# Reading an antibody interface on ribosomal protein eS27

The starting design is an antibody Fv modelled against the small ribosomal subunit protein eS27 from a Nitrososphaeria archaeon. Every structure and binding outcome here is predicted, not measured.

Target: MAKKEKILLPKPKSAFYLVECPNCKIQKIVFSHSTINVKCPSCSSILCESTGGKAIIKGNIVRRLDQV

Starting design: VH: QVQLQESGPGLVKPSETLSLTCTVSGGSISSGISSWGWIRQPPGKGLEWIGSILNLEIPDYNPSLKSRVTISVDTSKNQFSLKMNSMTAADTAVYYCARGGSEYDYDSGYLLPNLFDYWGQGTLVTVSS VL: QSALTQPPSVSGAPGQRVAISCTGSSADVGPSGHVHWYQQLPRTAPKLLIYGNSKRASGVPDRFSGSQSGTSASLVITGLQPEDEADYFCQSDDFIPLGTVFGTGTKVTVL

Here is the predicted structure of the unmutated complex.
Amino acid sequence: MAKKEKILLPKPKSAFYLVECPNCKIQKIVFSHSTINVKCPSCSSILCESTGGKAIIKGNIVRRLDQV
Amino acid sequence: QVQLQESGPGLVKPSETLSLTCTVSGGSISSGISSWGWIRQPPGKGLEWIGSILNLEIPDYNPSLKSRVTISVDTSKNQFSLKMNSMTAADTAVYYCARGGSEYDYDSGYLLPNLFDYWGQGTLVTVSS
Amino acid sequence: QSALTQPPSVSGAPGQRVAISCTGSSADVGPSGHVHWYQQLPRTAPKLLIYGNSKRASGVPDRFSGSQSGTSASLVITGLQPEDEADYFCQSDDFIPLGTVFGTGTKVTVL
Repeated sequence: MAKKEKILLPKPKSAFYLVECPNCKIQKIVFSHSTINVKCPSCSSILCESTGGKAIIKGNIVRRLDQV
Repeated sequence: QVQLQESGPGLVKPSETLSLTCTVSGGSISSGISSWGWIRQPPGKGLEWIGSILNLEIPDYNPSLKSRVTISVDTSKNQFSLKMNSMTAADTAVYYCARGGSEYDYDSGYLLPNLFDYWGQGTLVTVSS
Repeated sequence: QSALTQPPSVSGAPGQRVAISCTGSSADVGPSGHVHWYQQLPRTAPKLLIYGNSKRASGVPDRFSGSQSGTSASLVITGLQPEDEADYFCQSDDFIPLGTVFGTGTKVTVL
């Protein structure tokens, strides 16, 4: 069978996370593919670093909030 | 467009339990990431947040009321409910249900779950013997 | 749970400017905090007016504006109209750990 030239690549899944600031314990909902660095509103600690794709979550993930 | 309507008794005896239901129409409570909240207002006074349920799974309550409040959801009826135990005269108020919108704030990078963009009309609950 | 502090009342003549303050801790109202404002006409439910400190909700006239500095937020109404007579509430979306708190409320009277 010589017709299998297409490769289906997994696409990144996006999500919303409930993230706790490790310093002041405020909880905020951040996007997995944030286009900006996300800061704690109380202490300015970085909760999430933007990359250009999947962001790096720096705060403590409390819960993943998916549409169910 | 989303509409909310409170239902339940207008009169509750002291020490009894209040049960209120909010019926959501024009949209599903299962759609999107939203917060579903209860807010009350004593006559002539300000607004007090009672509690909300985030994403149908994470309840959060006003610390001063937490010991006697429960918020629950019935997705099959598109409803959410408030149960408040041990009612007193101080609990006499108009009770509102509201939707906390899933508005994304691009400046901060958060969702704002306590941004109440839709409110019910309110129902007066009087606590009297 | 403590409320955010607002003046009990403010007044102005038609066409004048009024301002309503909303004061709390830096965790509730801070440089990157989120304050929302609601208008409540007599015997009606509150209506969203301003969100995220300064953004107007759909259909809200541009004579309503919001700002935030330090531990304080402000709602300003310019060109005051008779229909602006209402109660106004601030709300913090940055309550620790998760949740919200409303301000004490301000009655605006149009003279």

Numbering runs sequentially along each chain. Residues marked heavy or light belong to the antibody.

Heavy CDR-H3 lies across the target's strands and an adjoining loop. Heavy Y104 meets target F16 and F31, heavy L111 pairs backbones with target I29, and heavy Y110 reaches target K28, V38, K39 and P41. CDR-H1 and CDR-H2 cover target L65, with heavy E57 forming a salt bridge to target R63. Light CDR-L3 runs along target K25 to K28. Each variant is compared with its parent, the best design so far.

## 1. Heavy Y106→H and heavy L111→T

Is this variant a predicted upgrade or downgrade for binding?

Result: A large downgrade. In the parent, heavy Y106 only grazes target I36, while heavy L111 rests against target F16 and I29. The variant has no reliable pose. Shorter, more polar threonine may cover that hydrophobic patch poorly, though the histidine could also contribute.

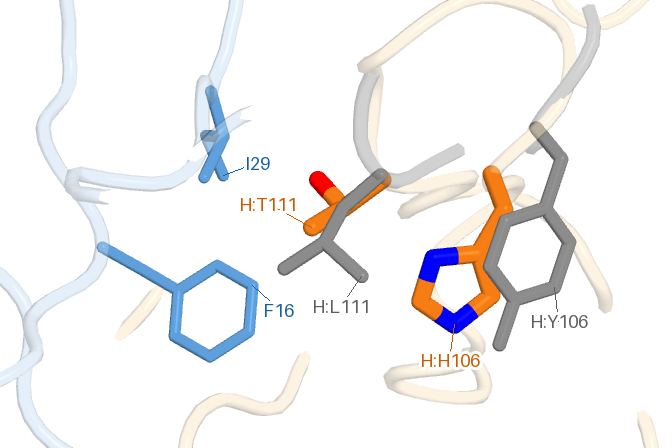
Heavy L111→T and Y106→H near target F16 and I29, with old side chains gray, new ones orange and target residues blue. Dashes in these pictures mark polar contacts in a single prediction; the discussion ignores those that don't recur across predictions.

## 2. Heavy L115→Y and light F95→L

What is the net effect of these mutations on predicted binding?

Result: A net gain. Light F95 only brushes target I26, whereas leucine settles against it, perhaps because a flexible aliphatic chain fits better than a ring. Heavy 115 makes no steady contact either way. The gain comes despite light D93 and D94 losing their bonds to target K28. Neither mutation can claim it alone, and both carry forward.

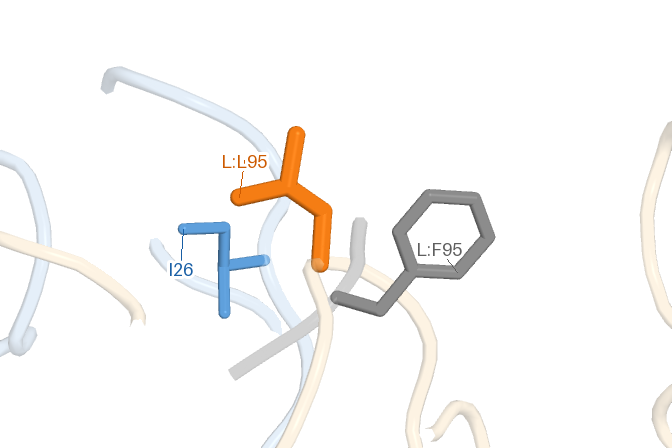
Light F95→L beside target I26.

## 3. Heavy G109→W and heavy Y110→I

Do these mutations weaken or strengthen the modelled grip?

Result: They weaken it greatly, leaving no dependable pose. Heavy G109 skims target I29 to F31, I36 and V38, where tryptophan probably lacks room. Isoleucine also removes the heavy Y110 ring that spans target K28, V38 and P41. Either could be responsible.

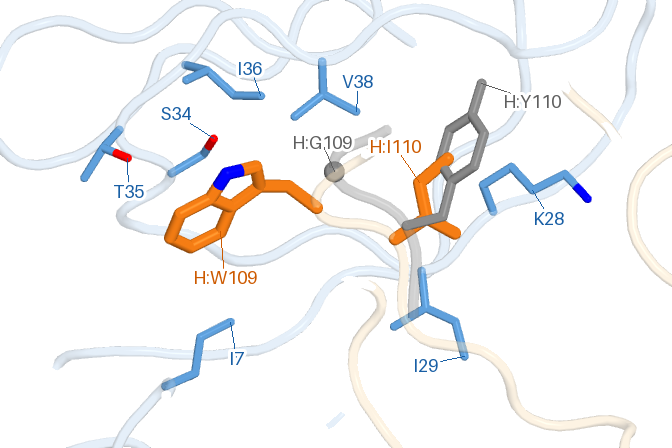
Heavy Y110→I and G109→W near target K28, I29, I36 and V38.

## 4. Heavy Y104→D and light L98→I

Gain, loss or no change in predicted binding?

Result: A large loss, with no trustworthy pose. Light L98 has no steady contact in this parent, but heavy Y104 lies against target F16 and F31. Suspicion falls on the aspartate, since a small charged group is a poor partner for aromatic rings.

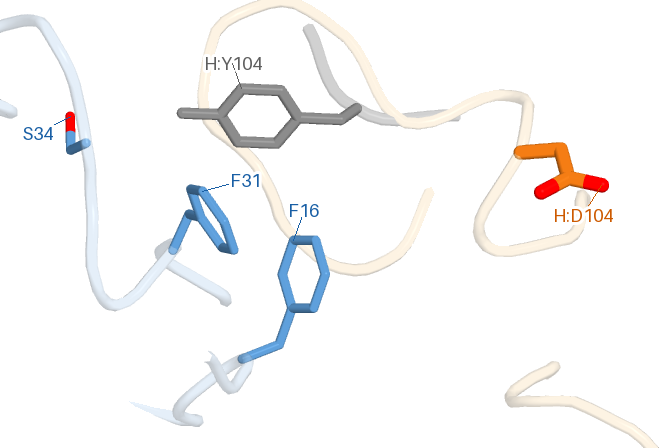
Heavy Y104→D near target F16, F31 and S34, with the variant laid onto the parent's pose.

## 5. Heavy Y104→F and heavy Y110→D

Is this variant expected to retain less affinity than the parent?

Result: Yes, far less, and its placement is uncertain. Phenylalanine keeps the ring at heavy 104, losing only the hydroxyl. Aspartate at heavy 110 discards the ring that covers target K28, V38 and P41. That looks more disruptive, but the pairing leaves phenylalanine's own effect unknown.

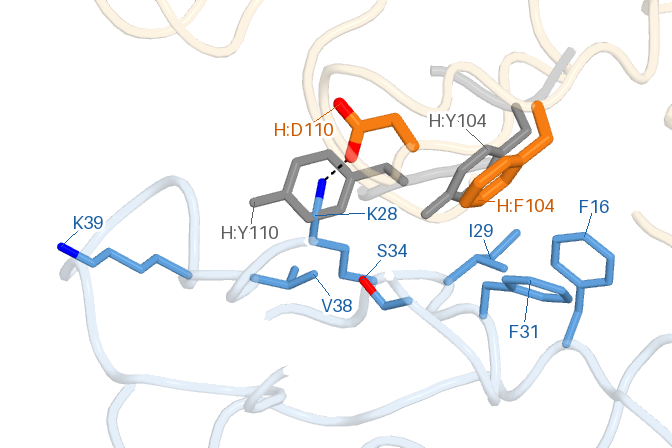
Heavy Y110→D and Y104→F near target F16, K28, F31 and V38.

## 6. Heavy P113→V and light I96→N

For predicted binding, is this an upgrade or a downgrade?

Result: A large upgrade. Valine keeps proline's contact with target I29 while relaxing its backbone constraint. Light I96 has no steady contact in the parent, asparagine lightly touches target I26, Q27 and K28, and light P97 now reaches target I29. The loops may sit more comfortably, although these modest changes do not fully explain the gain. Both mutations carry forward.

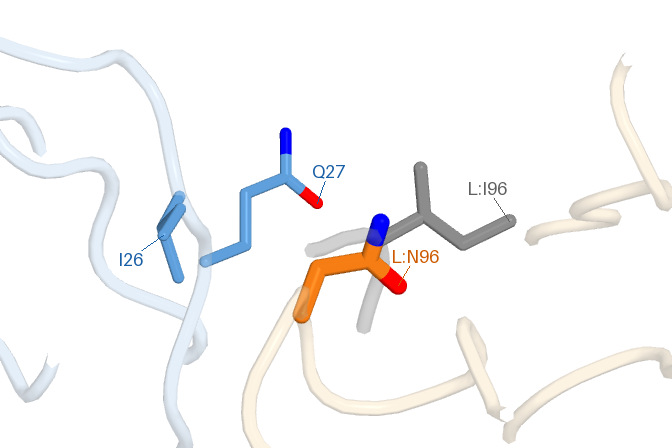
Light I96→N beside target I26 and Q27.

## 7. Light A57→P and light L98→F

What net effect do these mutations have on computed binding?

Result: Essentially none. Light 57, in CDR-L2, makes no steady contact before or after. Light F98 gains a contact with target Q27 and light N96 with target I26, but light P97 loses target L18 and I29. The changes may simply cancel, and the parent stays.

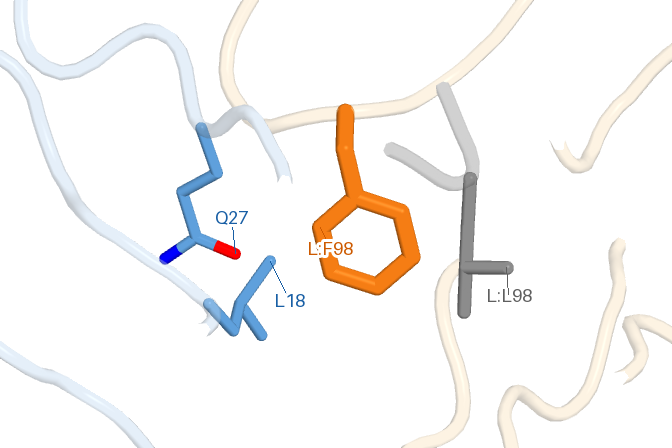
Light L98→F near target L18 and Q27, with the parent laid onto the new pose.

## 8. Heavy E103→Y

Does this mutation weaken or strengthen the predicted grip?

Result: It strengthens it. Neither glutamate nor tyrosine at this CDR-H3 position steadily touches the target, so contacts offer no explanation. Replacing a charge with a ring might help organize the loop. Heavy Y103 joins the parent.

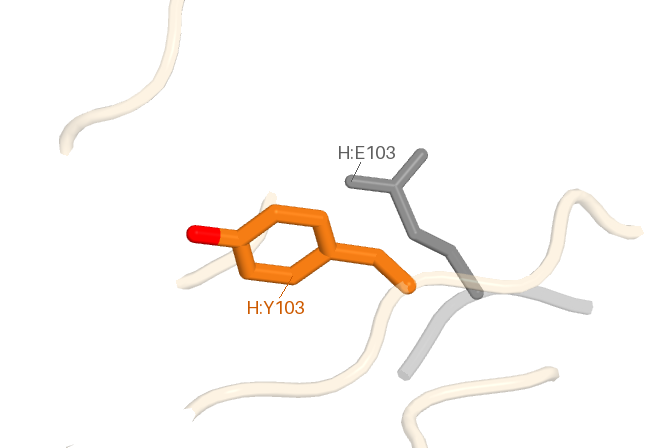
Heavy E103→Y, with no target residue close enough to draw.

## 9. Heavy N55→S and heavy G109→D

Gain, loss or no change in modelled binding?

Result: A large loss, with no reliable pose. In the parent, heavy N55 touches target L65 and hydrogen-bonds to its backbone, which serine may be too short to reach. Aspartate at heavy 109 adds bulk and charge beside hydrophobic target I36 and V38. Both could hurt.

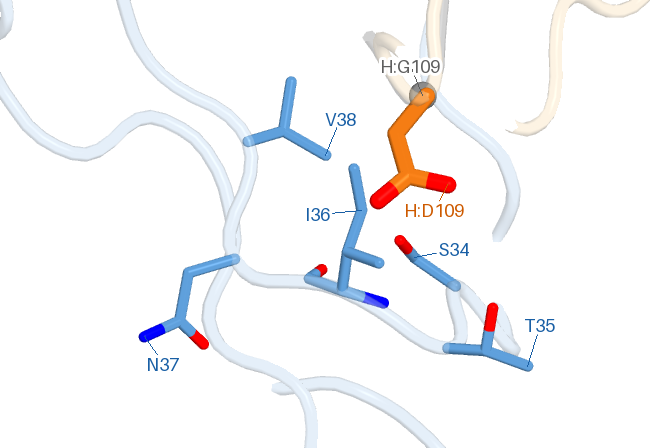
Heavy G109→D near target S34 to V38, with the variant laid onto the parent's pose.

## 10. Heavy I58→L and heavy G109→P

Does this variant retain less predicted affinity than the parent?

Result: Yes, far less. Heavy I58 sits against target L18 and R63, but its isomer leucine only grazes them. Heavy P109 presses on target V38, replacing glycine's light touch across a wider surface. Proline may distort this close approach, though the looser fit at heavy 58 could share the blame.

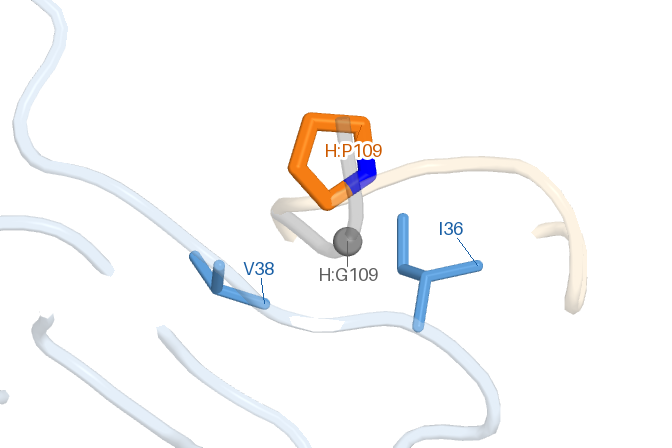
Heavy G109→P beside target I36 and V38.

## 11. Heavy V113→P and light N96→I

Is this variant a predicted upgrade or downgrade?

Result: A downgrade. These mutations undo variant 6. Heavy 113 touches target I29 either way. In the current parent, light N96 rests against target Q27 and shares a backbone hydrogen bond with it, and isoleucine loses both interactions. Asparagine may favor the loop shape that permits this pairing, but the two positions again change together.

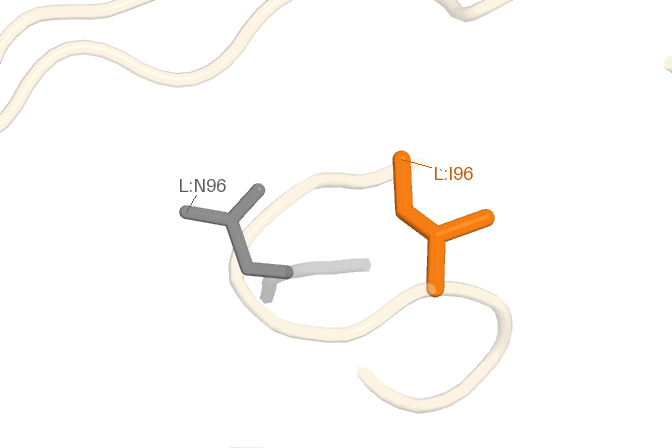
Light N96→I, with the parent laid onto the new pose and no target residue close enough to draw.

## 12. Heavy Y104→T and light S26→L

What is the net effect on expected binding?

Result: A large net loss. Threonine at heavy 104 scarcely reaches target F16 and loses F31, which heavy Y106 now contacts. Light 26 gives up a faint touch on target P41. The missing ring is the likelier cause, and the neighboring tyrosine apparently cannot compensate.

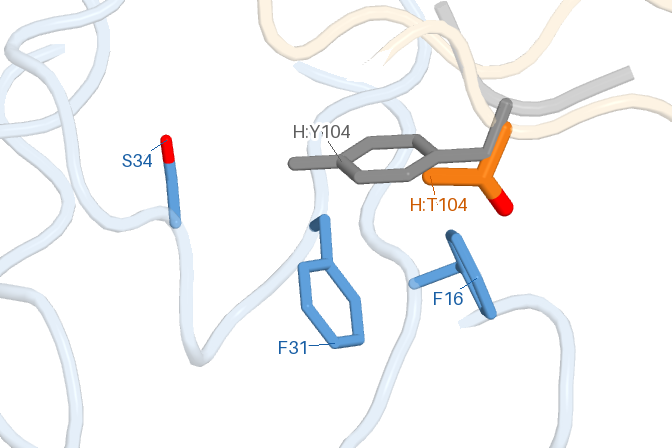
Heavy Y104→T near target F16, F31 and S34.

## 13. Heavy G109→A

Does this mutation weaken or strengthen the computed grip?

Result: It weakens it greatly. Alanine makes firmer contact with target I36, and light L95 picks up target P41, yet added contact does not help. Here a single methyl group is the only change. The site probably needs glycine's small size or backbone freedom, which also fits the tryptophan, aspartate and proline variants.

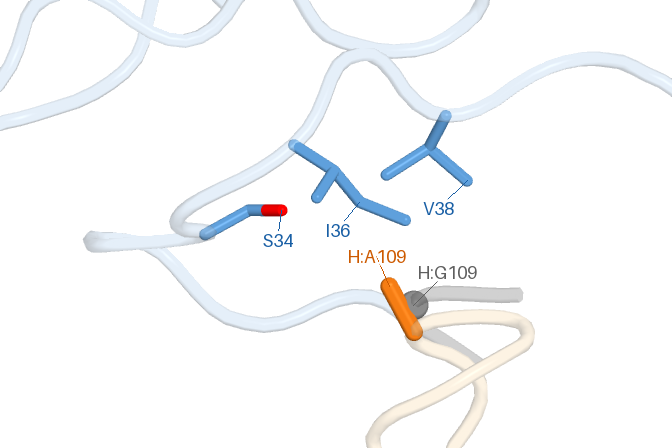
Heavy G109→A near target S34, I36 and V38.

## 14. Heavy Y106→D and light P97→T

Gain, loss or no change in predicted affinity?

Result: A loss. Heavy 106 grazes target I36 with either side chain, while light 97 loses its faint contact with target K25 and I26. Light D93 gains a salt bridge to target K28 and light L95 reaches target P41, so contacts explain little. Removing proline might loosen CDR-L3, or aspartate might be unwelcome near target I36.

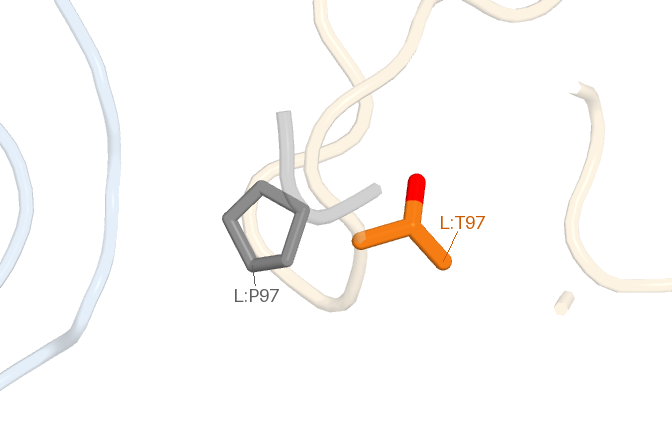
Light P97→T, with the parent laid onto the new pose and no target residue close enough to draw.

## 15. Heavy L111→S and light S32→P

Is this variant predicted to retain less affinity than the parent?

Result: Yes, far less. Serine at heavy 111 keeps the backbone pairing and contact with target I29 but loses F16. Proline at light 32 loses target P41. Together with the threonine variant, this suggests that heavy 111 needs hydrophobic reach, although neither tests that position alone.

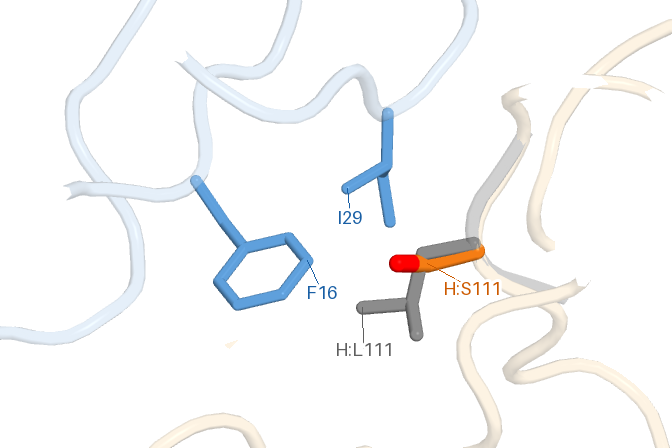
Heavy L111→S near target F16 and I29.

## 16. Heavy Y110→W

For modelled binding, is this an upgrade or a downgrade?

Result: A downgrade. Tryptophan keeps target K28 and V38 and adds P41, but the hydrogen bond to the backbone of target K39 disappears. Tyrosine's combination of ring and hydroxyl seems to matter more than extra surface, and the earlier isoleucine and aspartate offer neither.

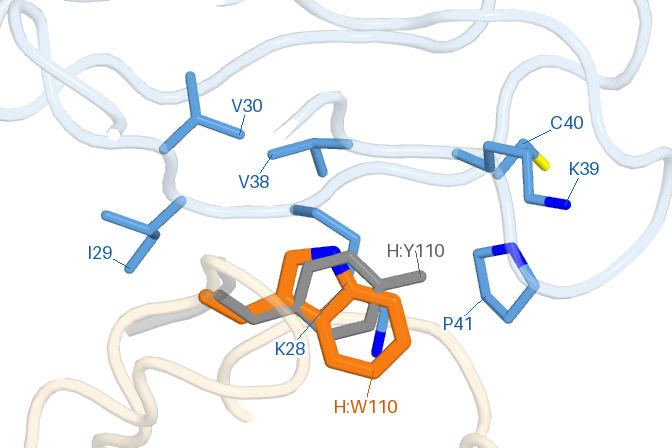
Heavy Y110→W near target K28, V38, K39 and P41.

## 17. Heavy L54→F and heavy N55→G

What net effect does this pair have on predicted binding?

Result: A large net loss. Phenylalanine keeps leucine's contacts with target I29 and L65. Glycine loses asparagine's contact and hydrogen bond with target L65, and heavy I33 also slips off that residue. The missing asparagine is a plausible cause, but the larger ring could also displace its neighbors.

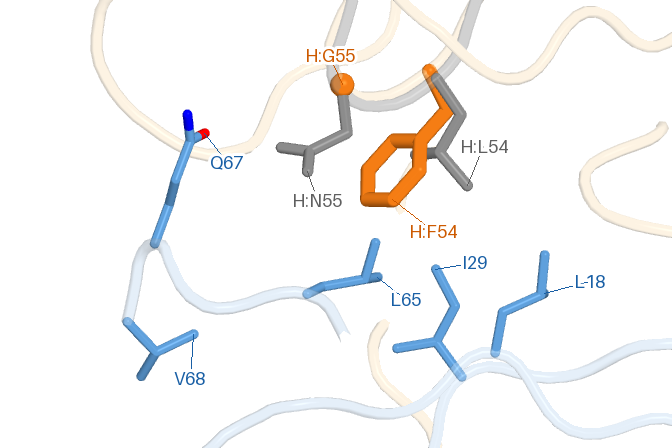
Heavy L54→F and N55→G near target L18, I29 and L65.

## 18. Heavy L54→V

Does this mutation weaken or strengthen the expected grip?

Result: It weakens it. Valine only brushes target I29 and no longer reaches L65, and heavy N55 loses its hydrogen bond there. New contacts from heavy E57 to target R63 and light L98 to target L18 do not compensate. Leucine's length seems suited to bridging target I29 and L65.

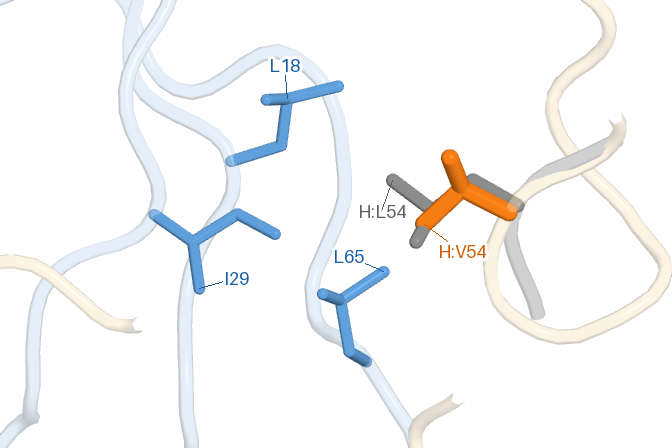
Heavy L54→V near target L18, I29 and L65.

## What the predictions favor

The best design is variant 8, carrying heavy E103→Y, P113→V and L115→Y with light F95→L and I96→N. It is predicted to bind far better than the start, and its interface is modelled with confidence.

Final design: VH: QVQLQESGPGLVKPSETLSLTCTVSGGSISSGISSWGWIRQPPGKGLEWIGSILNLEIPDYNPSLKSRVTISVDTSKNQFSLKMNSMTAADTAVYYCARGGSYYDYDSGYLLVNYFDYWGQGTLVTVSS VL: QSALTQPPSVSGAPGQRVAISCTGSSADVGPSGHVHWYQQLPRTAPKLLIYGNSKRASGVPDRFSGSQSGTSASLVITGLQPEDEADYFCQSDDLNPLGTVFGTGTKVTVL

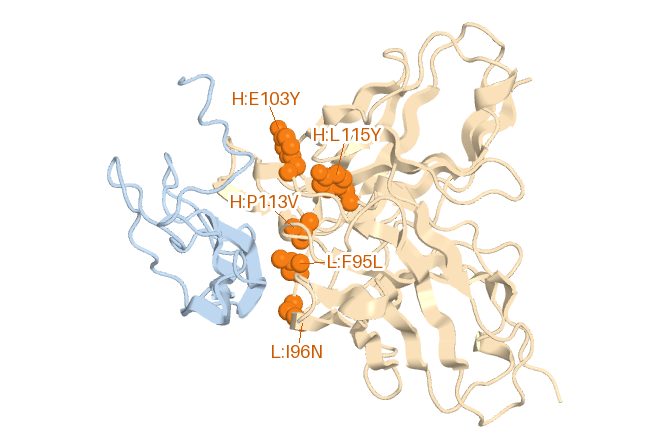
The final complex, with the target pale blue, the binder pale orange and side chains that differ from the start as orange spheres.

The predictions favor hydrophobic cover over target F16, F31 and I29, supplied by a ring at heavy 104, leucine at heavy 111 and valine at heavy 113. Backbone pairing ties heavy L111 to target I29 and light N96 to target Q27, with light L95 nestled alongside. Much of this evidence comes from paired mutations.

Single mutations give the clearest preferences: glycine at heavy 109 for its close approach, tyrosine at heavy 110 to bond with target K39, leucine at heavy 54 to span target I29 and L65, and tyrosine over glutamate at heavy 103, outside the interface. Heavy I33 and N55 complete the hold on target L65, while heavy E57 and I58 meet target R63.

The models argue against any side chain at heavy 109, small polar replacements at heavy 104 or 111, and giving up the hydrogen bonds from heavy N55 or Y110 for added contact elsewhere.